Scientist: The target is a pentapeptide repeat-containing protein from Paenibacillaceae: MRIHTELTLAEFKELLRSGENHFSNIEVIESGELHDYNLDEVVFEECILTLDFSSSTFRKAKVIDSNIKTCIFANANLSNAEFINNSIEHCIFSHADITGITFVQNSRYSSECTLQDLMELVKE

The starting binder is a nanobody, numbered sequentially along its chain: QVQLVESGGGLVQAGGSLRLSCAASGFKFDNVIIYWYRQAPGKEREWVAAINLLRGKAEYADSVKGRFTISRDNAKNTVYLQMNSLKPEDTAVYYCYVDLRDDYWGQGTQVTVSA

Structure prediction before any mutation:
């Protein structure tokens, strides 16, 4: 059994507001909206997130070894971000900026989702 | 506690249909994905279909697209897999699955498709 530090959405938002940008082994236990947030250079390692980050920025962010199923990145700036070894079923990437993204070893439904697959998801 | 119970499996001739049910309890039917997987003897478990319980969006493996339909009835806390135009290659134990904080698998239901 894996154990994650549990945060409510309000607690997570407060940590962001206070300047925290490195999250390891956390679970945000609620779905919710973080529209238009500046998450540039944020690091998520071994996290569980089910959040709507529409129109937020993740320039140079790192999302690694995380379960981000159902997260929304519609219209987000993901330029030069790294998404490595994540579970991404039902993520939405419509109209995201993926310029310079590193996108490797991510899975959808037990299969690798490649950068080429992501390029199609962005057009949806 | 999370509980998933499959039913509706059986023996059917090629070209026939079956409807599987996954009765789910112990979690809120909202922004959660329920999956169907299957495993034939001597093979690895393979993904079949998935549905987001809140949004209703369904996705399918290429091998079943056009033949299988996943749906949900949130009033009954149940997910269905309608399997049409069945082929012998569809013979497997079918499992429903949810990934919440842990992996939760049902017991499985056997589907056997005869030539």
């Amino acid at each position: 059994m894996r154990i994650h530090t549990e945060l409510t959405l309000a607690e997570f938002k407060e940590l962001l507001r206070s300047g925290e940008n490195h999250f390891s082994n956390i679970e945000v236990i609620e779905s919710g909206e973080l529209h238009d947030y500046n998450l540039d250079e944020v690091v998520f390692e071994e996290c569980i997130l089910t959040l709507d980050f529409s129109s937020s920025t993740f320039r140079k962010a790192k999302v690694i070894d995380s379960n981000i199923k159902t997260c929304i990145f519609a219209n987000a700036n993901l330029s030069n971000a790294e998404f490595i070894n994540n579970s991404i079923e039902h993520c939405i990437f419509s109209h995201a900026d993926i310029t310079g993204i590193t996108f490797v070893q991510n899975s959808r439904y037990s299969s690798e989702c490649t950068l080429q697959d992501l390029m199609e998801l962005v057009k949806e | 506690q999370v509980q998933l119970v499959e039913s509706g499996g059986g023996l059917v001739q090629a070209g026939g249909s079956l409807r599987l049910s996954c009765a789910a309890s112990g979690f809120k039917f909202d922004n959660v994905i329920i999956y169907w997987y299957r495993q034939a003897p001597g093979k690895e478990r393979e993904w079949v279909a998935a549905i987001n319980l809140l949004r209703g969006k369904a996705e399918y493996a290429d091998s079943v697209k056009g033949r299988f339909t996943i749906s949900r009835d949130n009033a009954k806390n149940t997910v269905y897999l309608q399997m049409n135009s069945l082929k012998p290659e569809d013979t497997a134990v079918y499992y429903c699955y949810v990934d919440l904080r842990d992996d939760y698998w049902g017991q499985g239901t056997q589907v056997t498709v005869s030539a």

Colleague: None of these binders has been made or tested, so all structures and binding effects are predictions.

Scientist: The first step makes Y35K in the binder's CDR1 loop, R55F in CDR2 and R101A in CDR3. What happens?

Colleague: The variant is predicted to bind far more weakly than the starting design, our reference. Originally, Tyr35 hydrogen bonds to target Lys69, Arg55 bonds to the backbone of target Thr70, and Arg101 forms salt bridges with target Glu6 and Glu27. The variant has no reliable placement, but alanine cannot keep those bridges, and Lys35 may repel target Lys69.

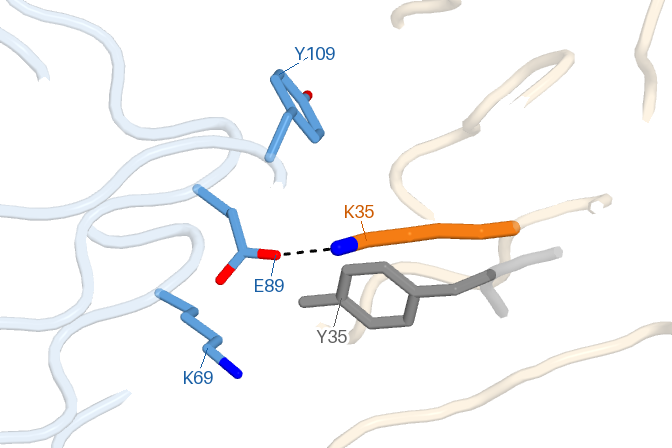
Y35K near target Lys69, Glu89 and Tyr109, with the old side chain gray, the new one orange and target residues blue. Throughout, dashed lines are the polar contacts of just the one model drawn; the discussion ignores those that don't recur across predictions.

Scientist: What about N31I, K57N and D102E, one in each loop?

Colleague: That comes out behind in the prediction. In the reference, Asn31 hydrogen bonds to target Thr70, Lys57 rests against target His90, and Asp102 only grazes target Met1. Isoleucine lacks the polar group and asparagine has less reach than lysine, but the new binding mode is uncertain.

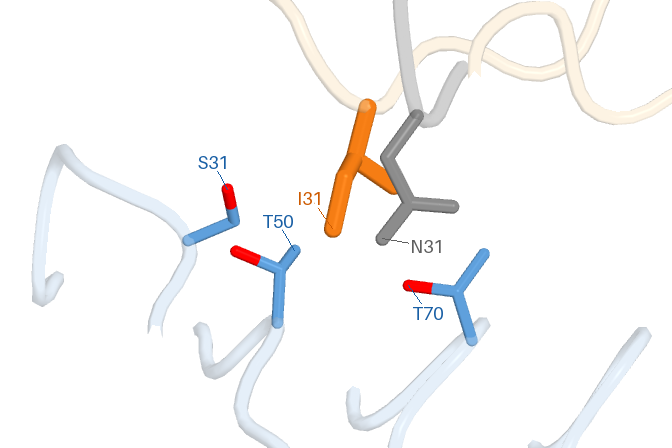
N31I beside target Ser31, Thr50 and Thr70.

Scientist: And I33L in CDR1, with D99G and D102S in CDR3?

Colleague: The calculation disfavors it. The binder's Ile33 sits against target Thr70, Glu89 and His90, while its Asp99 hydrogen bonds to target Asn67 and pairs with target Lys69. The new contacts are unresolved. Glycine gives up that charge pair, a plausible cost, though no edit is isolated.

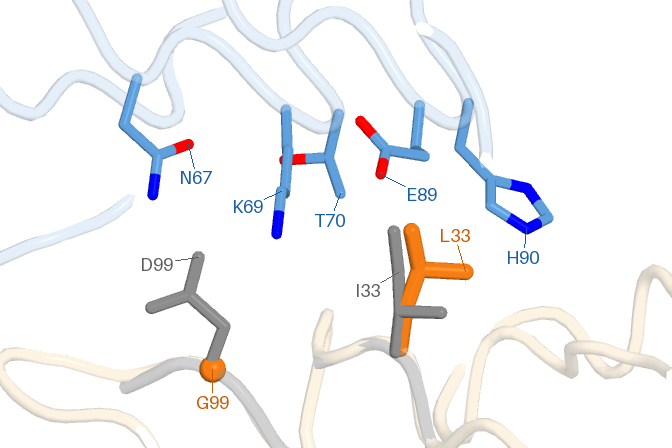
I33L and D99G laid onto the earlier pose, with target Asn67, Lys69, Thr70, Glu89 and His90.

Scientist: How do Y35E and K57R fare?

Colleague: They are expected to enhance affinity, and both enter the reference. Arg57 keeps lysine's contact with target His90, reaches target Ile92 and forms a salt bridge with target Glu124. The binder's Glu59 also gains a hydrogen bond to that histidine. Glu35 still touches target Tyr109 but loses tyrosine's bond to target Lys69 and its packing against target Glu89. Arginine's reach may explain the gain, but the edits arrive together.

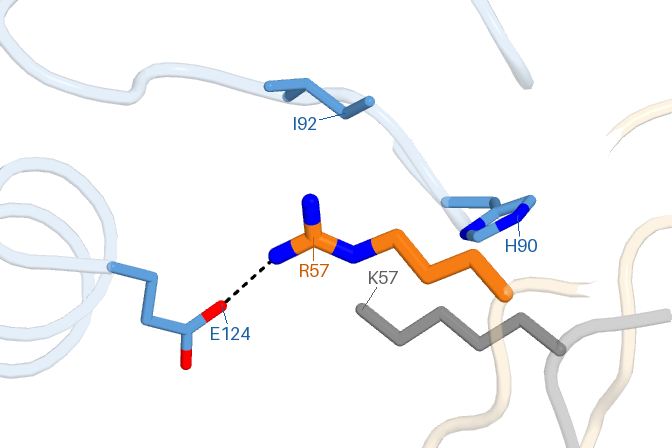
K57R with target His90, Ile92 and Glu124.

Scientist: What does E59Y in CDR2 do alone?

Colleague: It is far inferior by the score. Glu59 hydrogen bonds to target His90 and Tyr109 and forms a salt bridge with target Arg108. With tyrosine, no dependable complex emerges, suggesting that a bulky neutral ring cannot replace the carboxylate among these polar partners.

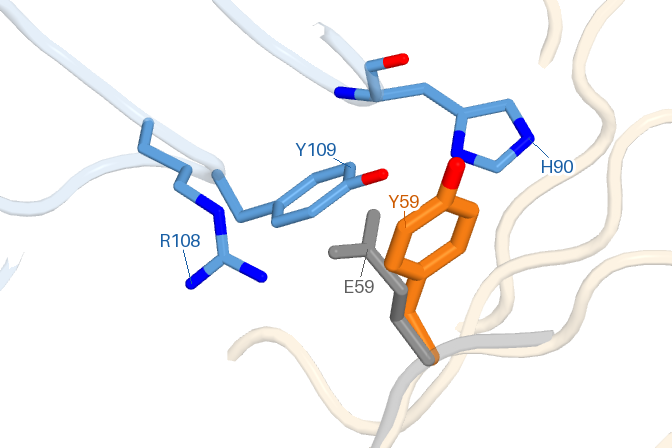
E59Y laid onto the earlier pose, with target His90, Arg108 and Tyr109.

Scientist: Suppose two glutamates become leucine, E35L and E59L?

Colleague: Binding is predicted to be much weaker. Glu35 lies against target Tyr109, and Glu59 links target His90, Arg108 and Tyr109. Where the leucines would sit is unclear, but their side chains offer neither charge nor hydrogen bonds. Losing the acid at binder position 59 could be enough.

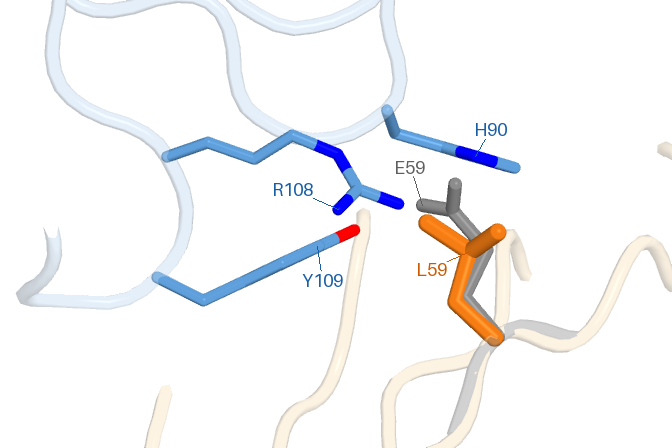
E59L superimposed on the earlier pose, near target His90, Arg108 and Tyr109.

Scientist: And I33L by itself?

Colleague: It comes out far ahead in the prediction and becomes the reference. Leu33 touches target Thr70, Glu89 and His90, just as isoleucine does, so the contacts don't explain the gain. Moving the branch one carbon away from the backbone may improve the fit. Its earlier setback may reflect the accompanying edits or the different parent design.

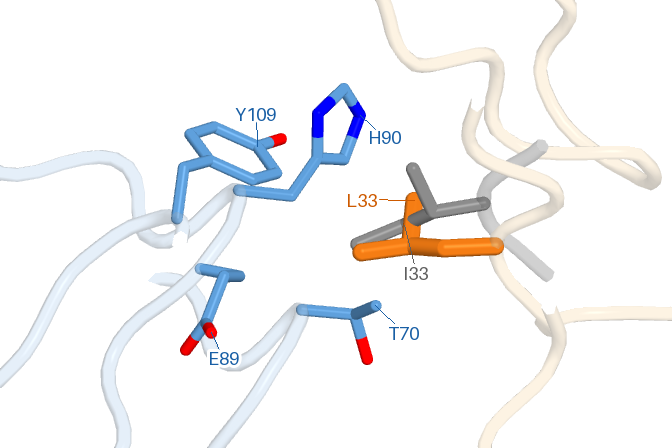
I33L against target Thr70, Glu89, His90 and Tyr109.

Scientist: The next step enlarges three side chains with N31Q, L33F and D99E. What follows?

Colleague: That is strongly disfavored by the calculation. In the reference, Asn31 now hydrogen bonds to target Ser31, Thr70 and the backbone of Thr50, while binder Leu33 and Asp99 keep their partners. The variant cannot be placed with confidence. Each edit roughly preserves chemical character, so added size is a reasonable suspect.

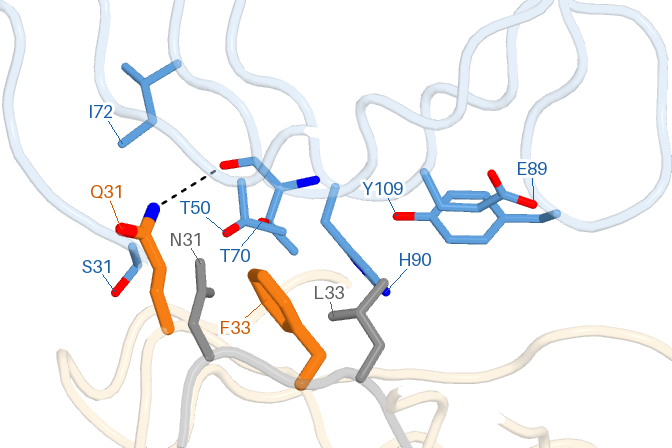
N31Q and L33F among target Ser31, Thr50, Thr70, Glu89 and His90.

Scientist: What about just N31V?

Colleague: It is expected to reduce affinity. Val31 loses asparagine's hydrogen bonds and only brushes target Ser31, and the binder's Leu33 loses contact with target Thr70 and Glu89. Binder Arg57 gains a backbone hydrogen bond to target His90, and Asp99 settles against target Lys69, but these apparently don't make up for the looser CDR1.

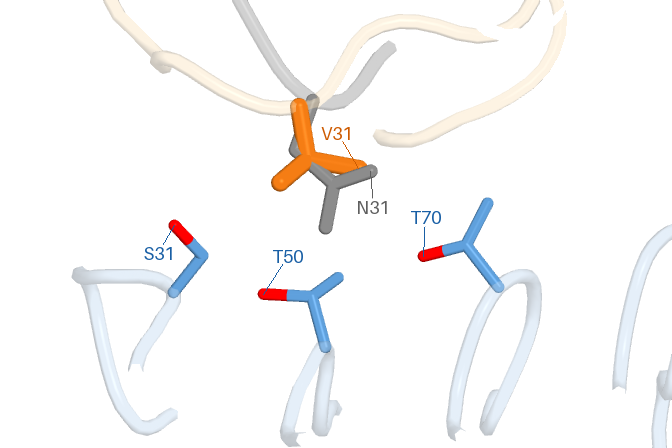
N31V near target Ser31, Thr50 and Thr70.

Scientist: And N31Q with L33S?

Colleague: That variant is predicted to bind far more weakly. No trustworthy arrangement replaces the contacts of binder Asn31 and Leu33 around target Thr70. Small, polar serine probably cannot cover the surface leucine does, though glutamine may contribute too.

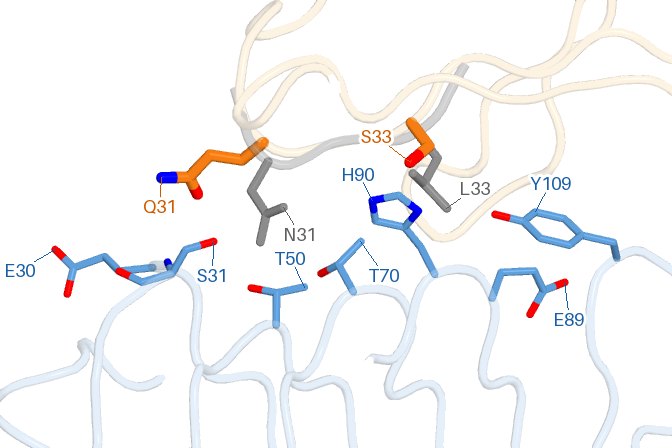
N31Q and L33S laid onto the earlier pose, with target Ser31, Thr50, Thr70, Glu89 and His90.

Scientist: How does the combination of N31I, R55K and E59D compare?

Colleague: It comes out about level in the prediction, so the reference stays. Asp59 keeps the salt bridge to target Arg108 and the hydrogen bonds to target His90 and Tyr109, suggesting a shorter acid serves. Ile31 and Lys55 lose their predecessors' hydrogen bonds and scarcely reach the target, while binder Arg57 gains a bond to the backbone of target His90. Asn31's bonds thus seem dispensable in this combination, and the contacts don't clearly explain why valine fares worse.

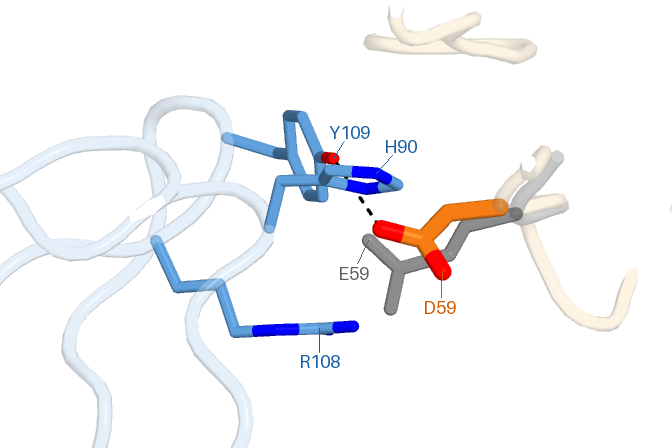
E59D with target His90, Arg108 and Tyr109.

Scientist: What do L33R and R57Y do?

Colleague: They fall far behind in the prediction. Binder Leu33 and Arg57 both lean on target His90, and the variant's geometry is unsettled. Despite nearby target Glu89, arginine may be too long and too costly to bury at binder position 33.

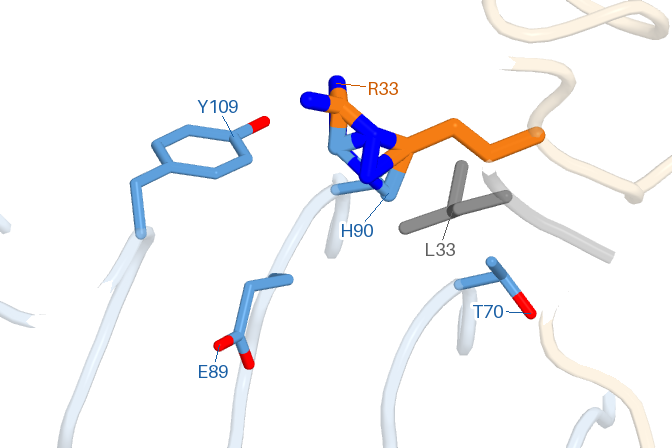
L33R near target Thr70, Glu89, His90 and Tyr109.

Scientist: And L33Y with R101K?

Colleague: The pair is far inferior by the score. Leu33 meets target Thr70, Glu89 and His90, and binder Arg101 bridges target Glu6 and Glu27. The new contacts are unknown. Tyrosine may crowd its site, while lysine keeps the charge but may span two acids less well.

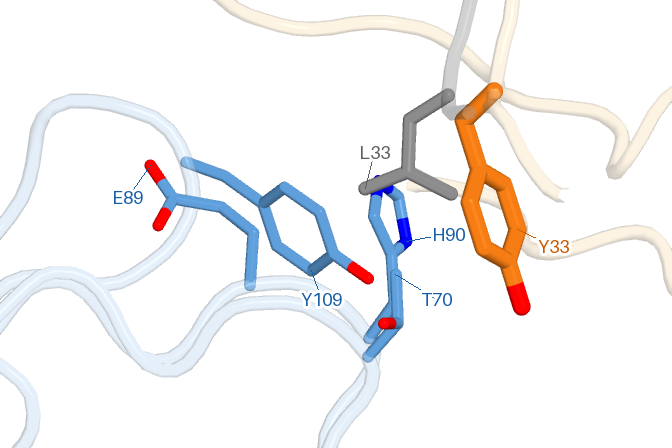
L33Y beside target Thr70, Glu89, His90 and Tyr109.

Scientist: What about L33I, with N52G in CDR2 and Y97W in CDR3?

Colleague: The calculation heavily disfavors them. Asn52 touches target His90, and Tyr97 skims target Lys69. The variant finds no clear position. It undoes the favorable leucine edit, and removing one side chain while enlarging another may add to the cost.

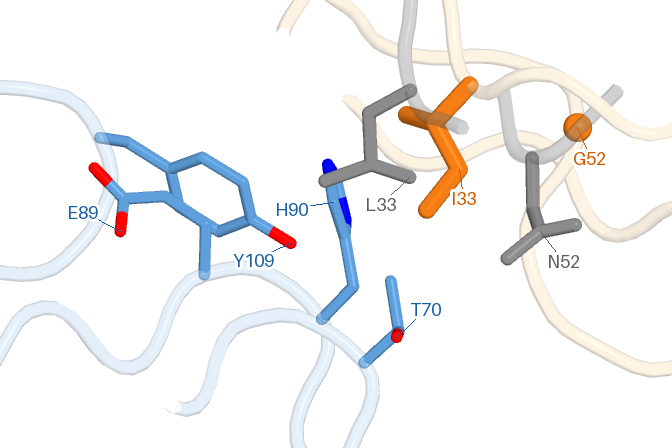
L33I and N52G with target Thr70, Glu89, His90 and Tyr109.

Scientist: How about E35D, A50R and R101V?

Colleague: They are expected to reduce affinity sharply. Glu35 and CDR2's Ala50 lie against target Tyr109, where arginine may not fit, and valine cannot keep Arg101's salt bridges to target Glu6 and Glu27. Without a reliable structure, either explanation is tentative.

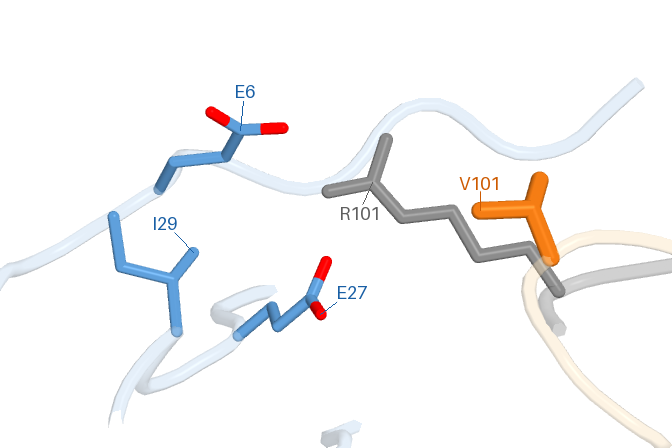
R101V laid onto the earlier pose, with target Glu6, Glu27 and Ile29.

Scientist: And N52Q with E59Q?

Colleague: Much weaker binding is predicted. Both original residues touch target His90, and their replacements cannot be located reliably. Gln59 keeps glutamate's size but loses the charge that pairs with target Arg108, again suggesting that an acid matters, although N52Q may share the blame.

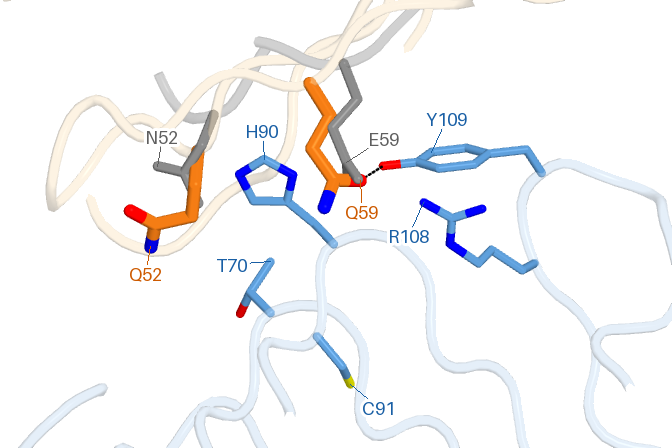
E59Q and N52Q among target Thr70, His90, Arg108 and Tyr109.

Scientist: What happens with F29R and V32L in CDR1, plus L100R in CDR3?

Colleague: This variant is predicted to bind more tightly and becomes the reference. None of the old residues touches the target consistently, nor does Leu32. Arg29 now forms salt bridges with target Glu6 and Glu27 and rests on target Ile29. Arg100 pairs with target Glu27, lies against target Ile48 and hydrogen bonds through its backbone to target Asn67. Binder Glu35 gains a salt bridge to target Lys69, while hydrogen bonds from binder Asn31, Tyr37 and Asp99 to target Ser31, Ser110 and Asn67, respectively, disappear. Positive charge facing the acidic patch plausibly outweighs those losses, though no single edit can take the credit.

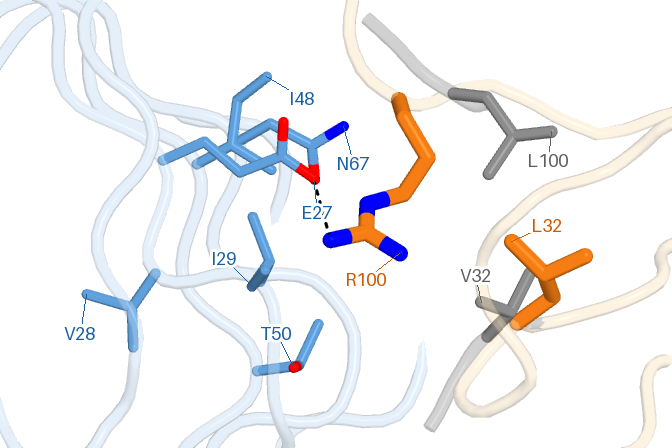
L100R and V32L, with the old binder laid onto the new pose, and target Glu27, Ile29, Ile48 and Asn67.

Scientist: Which design is best overall?

Colleague: That one, far ahead of the start in the prediction, carrying F29R, V32L, I33L, Y35E, K57R and L100R: QVQLVESGGGLVQAGGSLRLSCAASGFKRDNLLIEWYRQAPGKEREWVAAINLLRGRAEYADSVKGRFTISRDNAKNTVYLQMNSLKPEDTAVYYCYVDRRDDYWGQGTQVTVSA

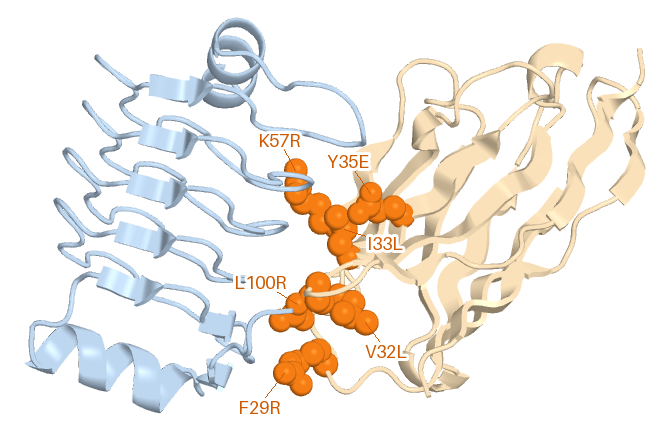
The final complex, with the target pale blue, the binder pale orange and side chains that differ from the start as orange spheres.

Scientist: So what does this target want from a binder?

Colleague: The predictions favor leucine at binder position 33, against target Thr70, Glu89 and His90, and an acid at 59, facing target His90, Arg108 and Tyr109. On evidence from combined edits, they also favor arginine at 57 beside target His90, arginines at 29 and 100 toward the target's Glu6 and Glu27 patch, and acids at 35 and 99 near target Lys69. Asparagine is preferred to valine at 31. The predictions disfavor variants that neutralize position 59, put aromatic, charged or small polar side chains at 33, or add bulk at 50, though most of those edits come with others.